The starting design was a nanobody against a DUF2316 domain-containing protein from an unclassified Enterococcus. All structures and binding outcomes here were computed, and none was measured in an experiment.

Target: MSLTPQEMQATRTSFQENITLLNQSFEEIAQALNTSAAYVQAVANLDAVHIEDPWILKNYLEGQLQHSGKKPIPFTALKGDFHQYWFLDSQRIESGKLERSN

Starting nanobody: QVQLQESGGGLVQAGGSLRLSCAASGRTSSIKIIGWFRQAPGKEREFVAAIAWQNGNTKYVDSVKGRFTISRDNSKNTVYLEMNSLKPEDTAVYYCGASTEYIDGLPEVEDYDYWGQGTQVTVSS

In sequential numbering, binder I33, A50, A52 and K59 surrounded target W86, while binder N55 and N57 hydrogen-bonded to the neighboring target backbone. In CDR3, Y102 lay against target I51 and F87, and D104 against target Y85.

## Trial 1

Variant Q54Y had lower predicted affinity than the start. The CDR2 glutamine had grazed target V49, H50 and I51, whereas the bulkier tyrosine found no steady partner.

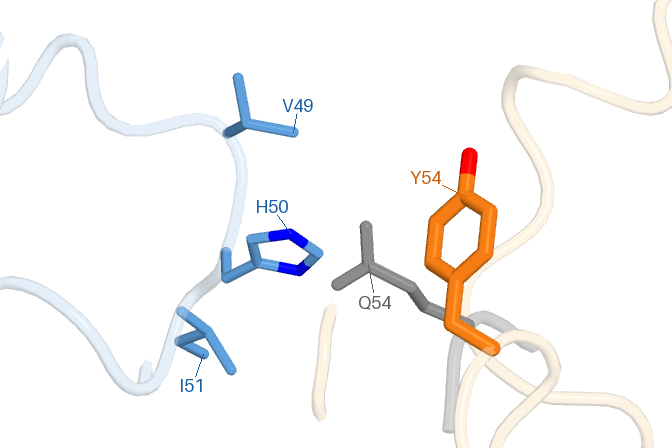
Q54Y beside target V49, H50 and I51, with the old side chain gray, the new one orange and target residues blue. In every panel, a dashed line is a polar contact in that particular model; the description keeps to bonds found in a majority of the models.

## Trial 2

The predicted consequence of Q54Y+K59L+D104I was weakened binding. Hydrophobic residues replaced the charged ones resting on target W86 and Y85, but the complex could not be placed reliably enough to explain the loss.

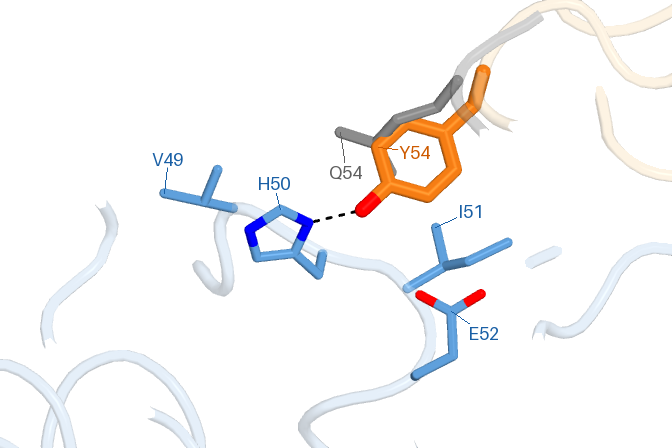
Q54Y with target V49, H50, I51 and E52.

## Trial 3

Following Y102G+D104N+L106D, the binder was expected to bind more tightly, and all three swaps were kept. The pose shifted, and position 102 left target I51 and F87. N104 moved onto target L3 and A77, the previously idle position 106 hydrogen-bonded to target W86, and both paired with the backbone of target M1. Glycine may have let the loop rearrange, though no swap was tested alone.

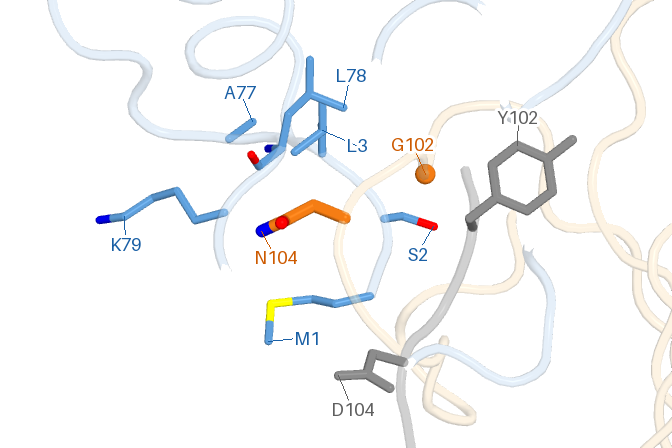
D104N and Y102G near target M1, L3 and A77, with the old binder laid onto the new pose.

## Trial 4

Variant K59D+G102M+D111N had similar predicted affinity to the best design so far and was set aside. M102 reached a hydrophobic patch of target L3, L46, P54 and L78, while D59 still touched target W86. Binder P107 lost target F87, possibly offsetting the new packing.

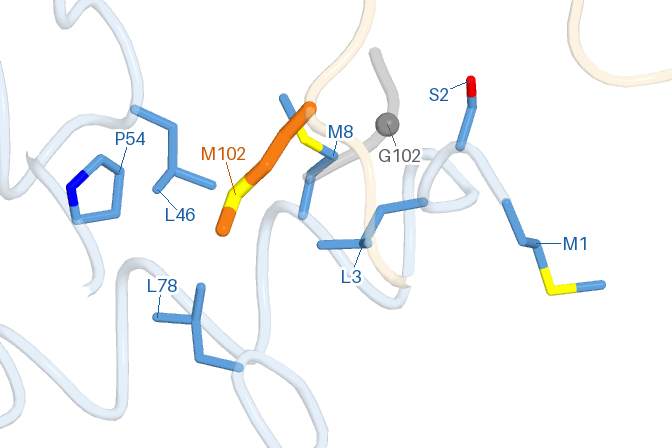
G102M with target L3, L46, P54 and L78.

## Trial 5

K59S+N104I+D106W weakened predicted binding. The backbone bonds to target M1 survived, but position 104 lost its hydrogen bond to target L78, and 106 its bond to target W86. Small polar side chains may suit this stretch better than hydrophobic ones.

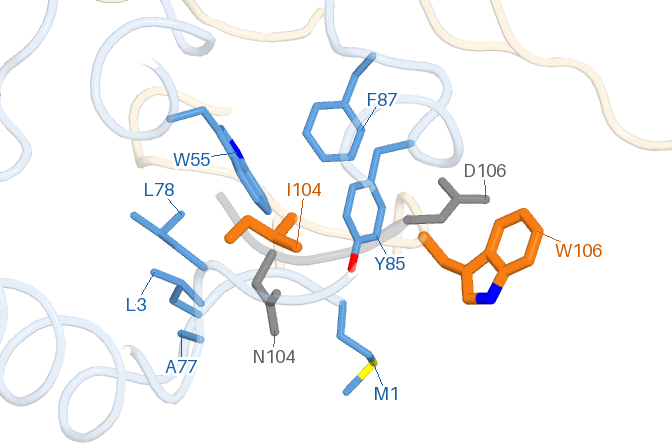
N104I and D106W with target M1, L3, L78 and Y85.

## Trial 6

After G102R, the binder was expected to hold about as tightly, so glycine stayed. Arginine added a backbone bond to target L3 and packing against target L46 and P54. Placing a charge in such nonpolar surroundings may have canceled the benefit.

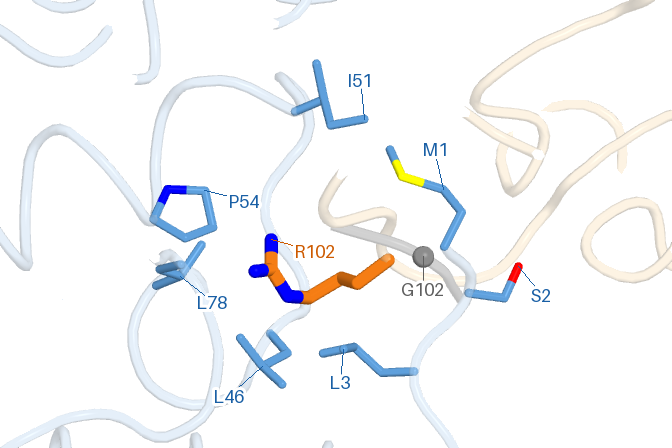
G102R with target L3, L46 and P54.

## Trial 7

Variant Q54Y+G102Y had far lower predicted affinity. Y54 gained a hydrogen bond to target E52, but Y102 returned to target I51 and F87, and binder N104 lost its backbone bond to target M1. The shifted pose resembled the start, apparently undoing the rearrangement from trial 3.

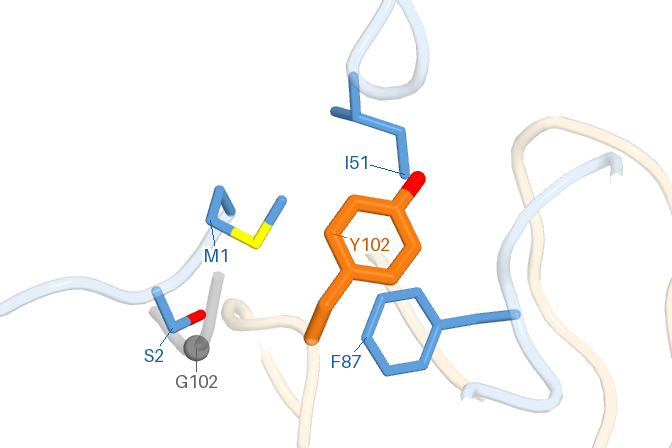
G102Y near target S2, I51 and F87, with the old binder laid onto the new pose.

## Trial 8

The modelled consequence of D111N was strengthened binding, and this became the best design so far. Aspartate had hydrogen-bonded to target S2, while asparagine only brushed the target's first three residues. Binder G105 switched its backbone bond from target M1 to W86. These contacts do not readily explain the gain.

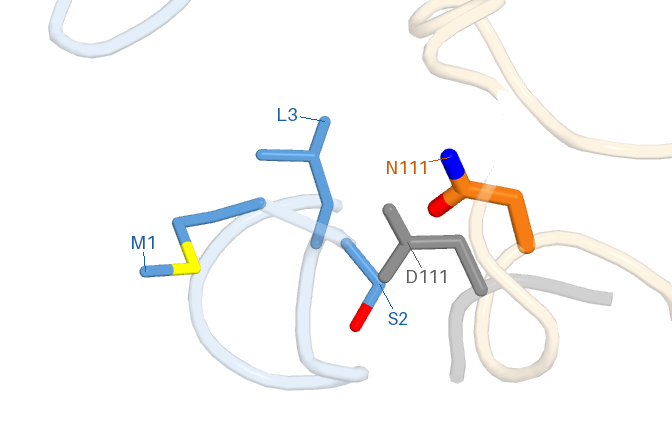
D111N with target M1, S2 and L3.

## Trial 9

Following I103F+N111D, the binder was predicted to bind less tightly. I103 had sat against target L3, L46 and L78, but phenylalanine moved to target S2, I51 and F87. D111 regained hydrogen bonds to target S2, perhaps too little to make up for vacating the hydrophobic patch.

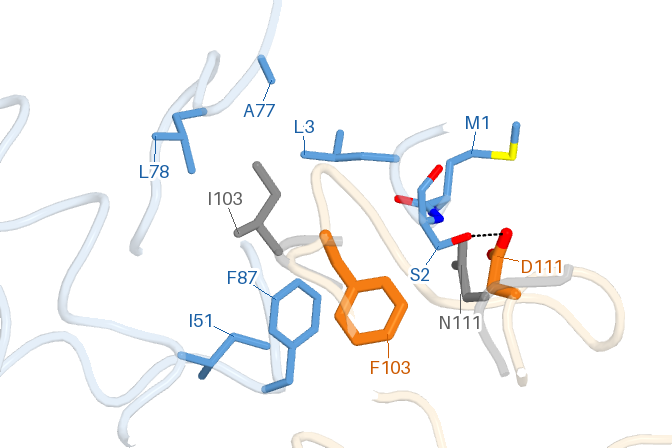
I103F and N111D with target S2, L3, I51 and F87.

## Trial 10

Variant I103F had lower computed affinity. This time the ring stayed in isoleucine's patch and also reached target M8 and P54. Touching more residues did not help, possibly because the rigid ring fitted this spot less comfortably.

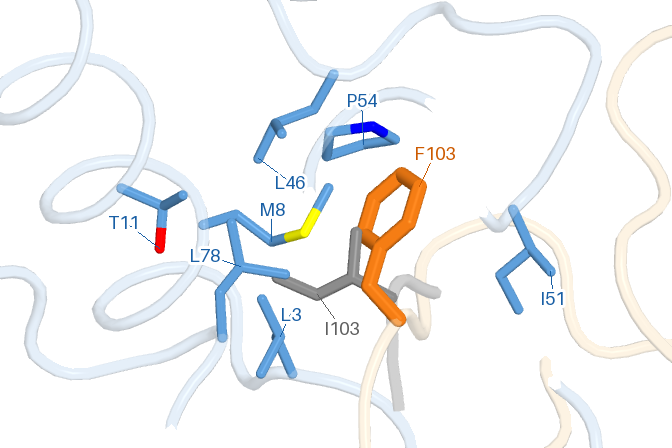
I103F with target L3, M8, L46, P54 and L78.

## Trial 11

G102Y weakened modelled binding. Where glycine had only skimmed target I51, tyrosine entered the patch around target L3 and L46 and hydrogen-bonded to the backbone of target A48. The pose shifted and binder I103 lost target L78, suggesting that positions 102 and 103 competed for space.

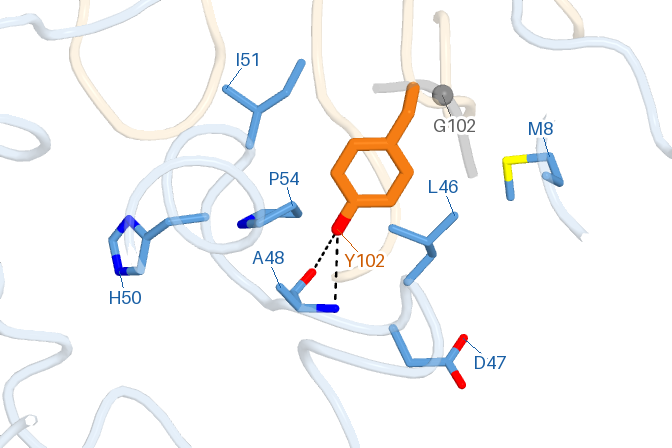
G102Y with target M8, L46, A48, I51 and P54.

## Trial 12

With Q54Y+G102Y+I103F, the binder was expected to bind far less tightly. The pose moved, Y54 lost target H50, and Y102 settled on target I51 and F87. F103 gave up target L3, L46 and L78, so neither CDR3 swap filled that patch, a plausible reason for the drop.

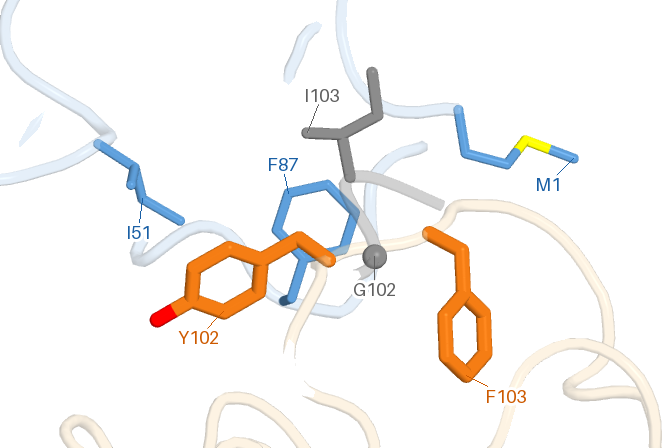
I103F and G102Y near target M1, I51 and F87, with the old binder laid onto the new pose.

## Trial 13

Variant Q54E+N55L+I103L had much lower predicted affinity, and no dependable pose emerged. N55 had hydrogen-bonded to target E52 and the backbone of target F87, which a leucine side chain cannot do. That makes N55L a suspect, though it was never isolated.

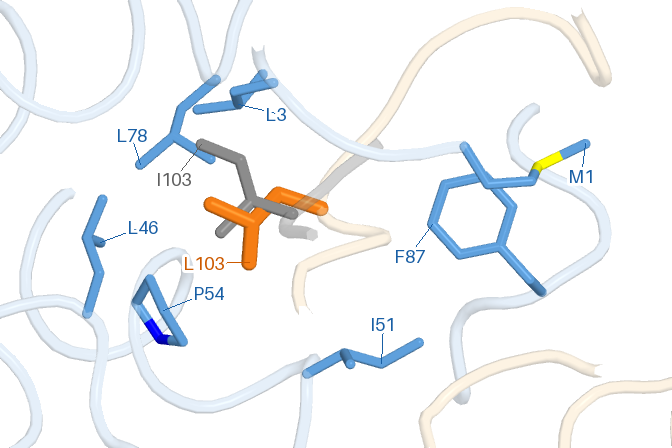
I103L with target L3, L46 and L78.

## Trial 14

The predicted consequence of Q54Y+E101K was stronger binding, and both swaps were carried forward. Y54 covered target V49 as well as H50, while position 101 loosened its contact with target M8. The broader ring or the charge reversal could have helped, but Q54Y alone had hurt the starting design, so any benefit from it seemed to depend on context.

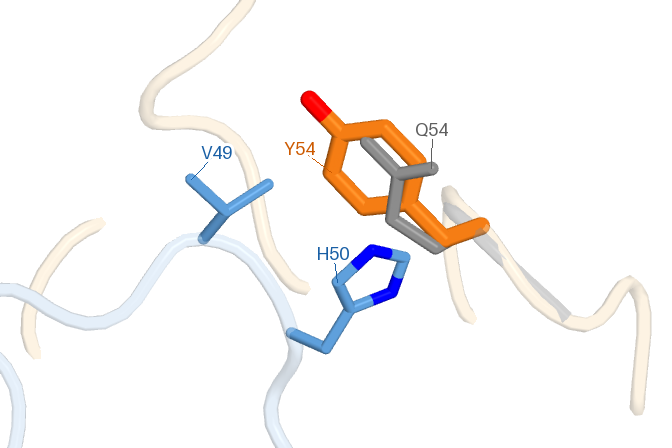
Q54Y with target V49 and H50.

## Trial 15

Following G102Y+I103F+N111D, the binder was expected to bind more tightly, making it the best design so far. Y102 filled the patch at target M8, L46 and P54 and hydrogen-bonded to the backbones of target L3 and A48. F103 moved from target L3 and L78 to target M1, S2, I51 and F87, and D111 bonded to target S2.

Each swap had appeared in losing trials. Here the rings seemed to divide the surface, with tyrosine taking the patch that position 103 left.

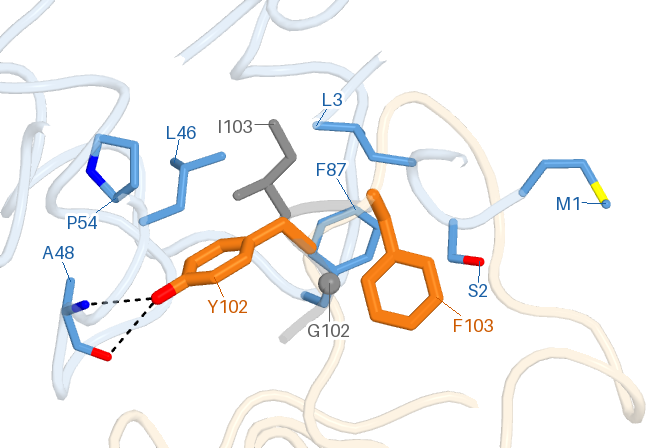
I103F and G102Y with target M1, L3, L46, A48 and F87.

## Trial 16

Variant N57V had lower modelled affinity. Valine still leaned on target W86 but lost asparagine's hydrogen bonds to the backbones of target W86 and L88. Binder D106 also lost its bond to target W86. Packing alone apparently could not replace these polar contacts.

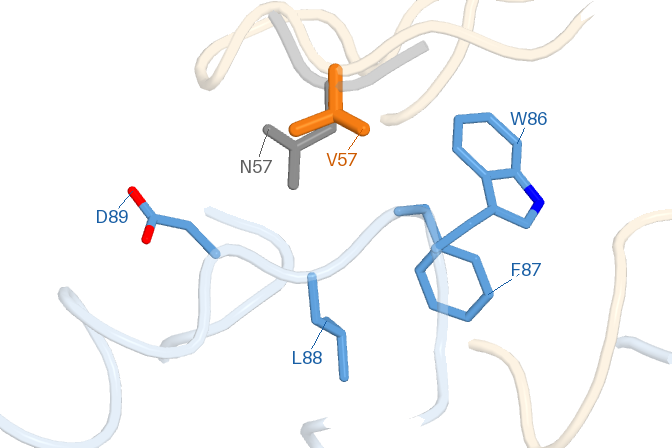
N57V with target W86, F87, L88 and D89.

## Trial 17

I51L+Y102S+F103T greatly weakened predicted binding. Binder position 51 only grazed target W86 before and after. S102 kept the backbone bond to target L3 but lost target M8, L46, I51 and P54, while T103 still reached target I51 and F87. The emptied patch was the likeliest cause.

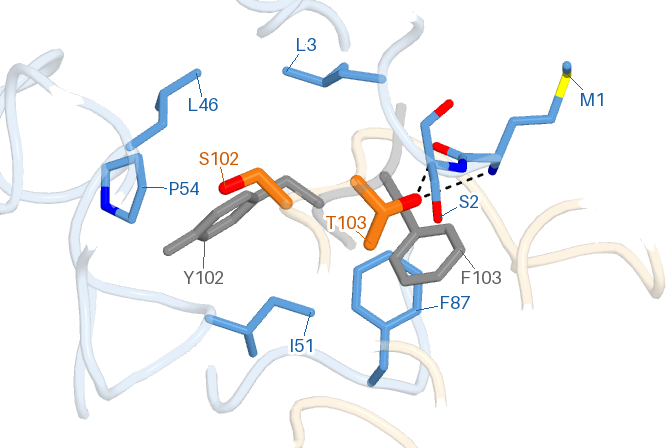
Y102S and F103T with target L3, L46, I51, P54 and F87.

## Trial 18

After D111S, the binder was predicted to bind about as tightly, and aspartate stayed. Serine gave up packing against target M1 and S2 but kept a hydrogen bond to the latter, which may have been enough.

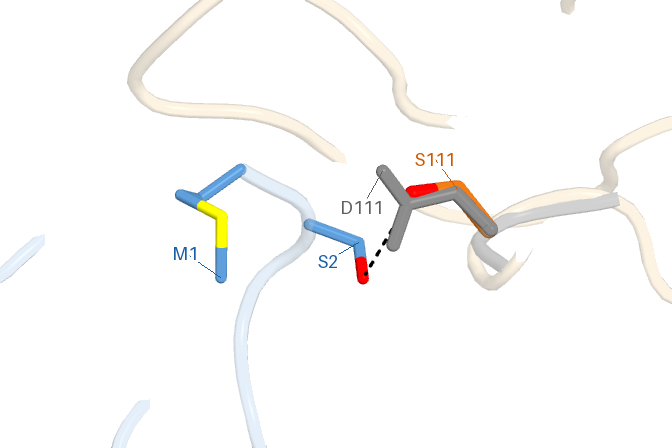
D111S with target M1 and S2.

## The final design and what the target wants

The overall best came from trial 15, with far better predicted binding than the start. It carried Q54Y+E101K+I103F+D104N+L106D, with Y102 and D111 restored.

Final nanobody: QVQLQESGGGLVQAGGSLRLSCAASGRTSSIKIIGWFRQAPGKEREFVAAIAWYNGNTKYVDSVKGRFTISRDNSKNTVYLEMNSLKPEDTAVYYCGASTKYFNGDPEVEDYDYWGQGTQVTVSS

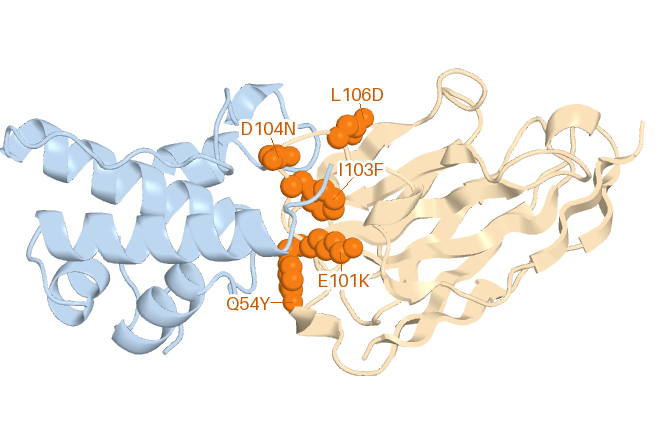
The final complex, with the target pale blue, the binder pale orange and side chains that differ from the start as orange spheres.

The predictions favored a grip on target W86 and F87, built from compact nonpolar side chains at binder 33, 50 and 52 and hydrogen-bonding asparagines at 55 and 57. They also favored small polar residues at binder 104 and 106, in a loop whose backbone paired with target M1.

The hydrophobic patch around target L46 seemed to want one well-fitted occupant, either binder I103 or, in the best design, Y102 with F103 alongside on target I51 and F87. Preferences at binder 54 and 111 depended on the surrounding sequence. The predictions argued against hydrophobic replacements for the hydrogen-bonding residues, against shrinking both rings at 102 and 103, and against adding either ring without considering where its neighbor would go.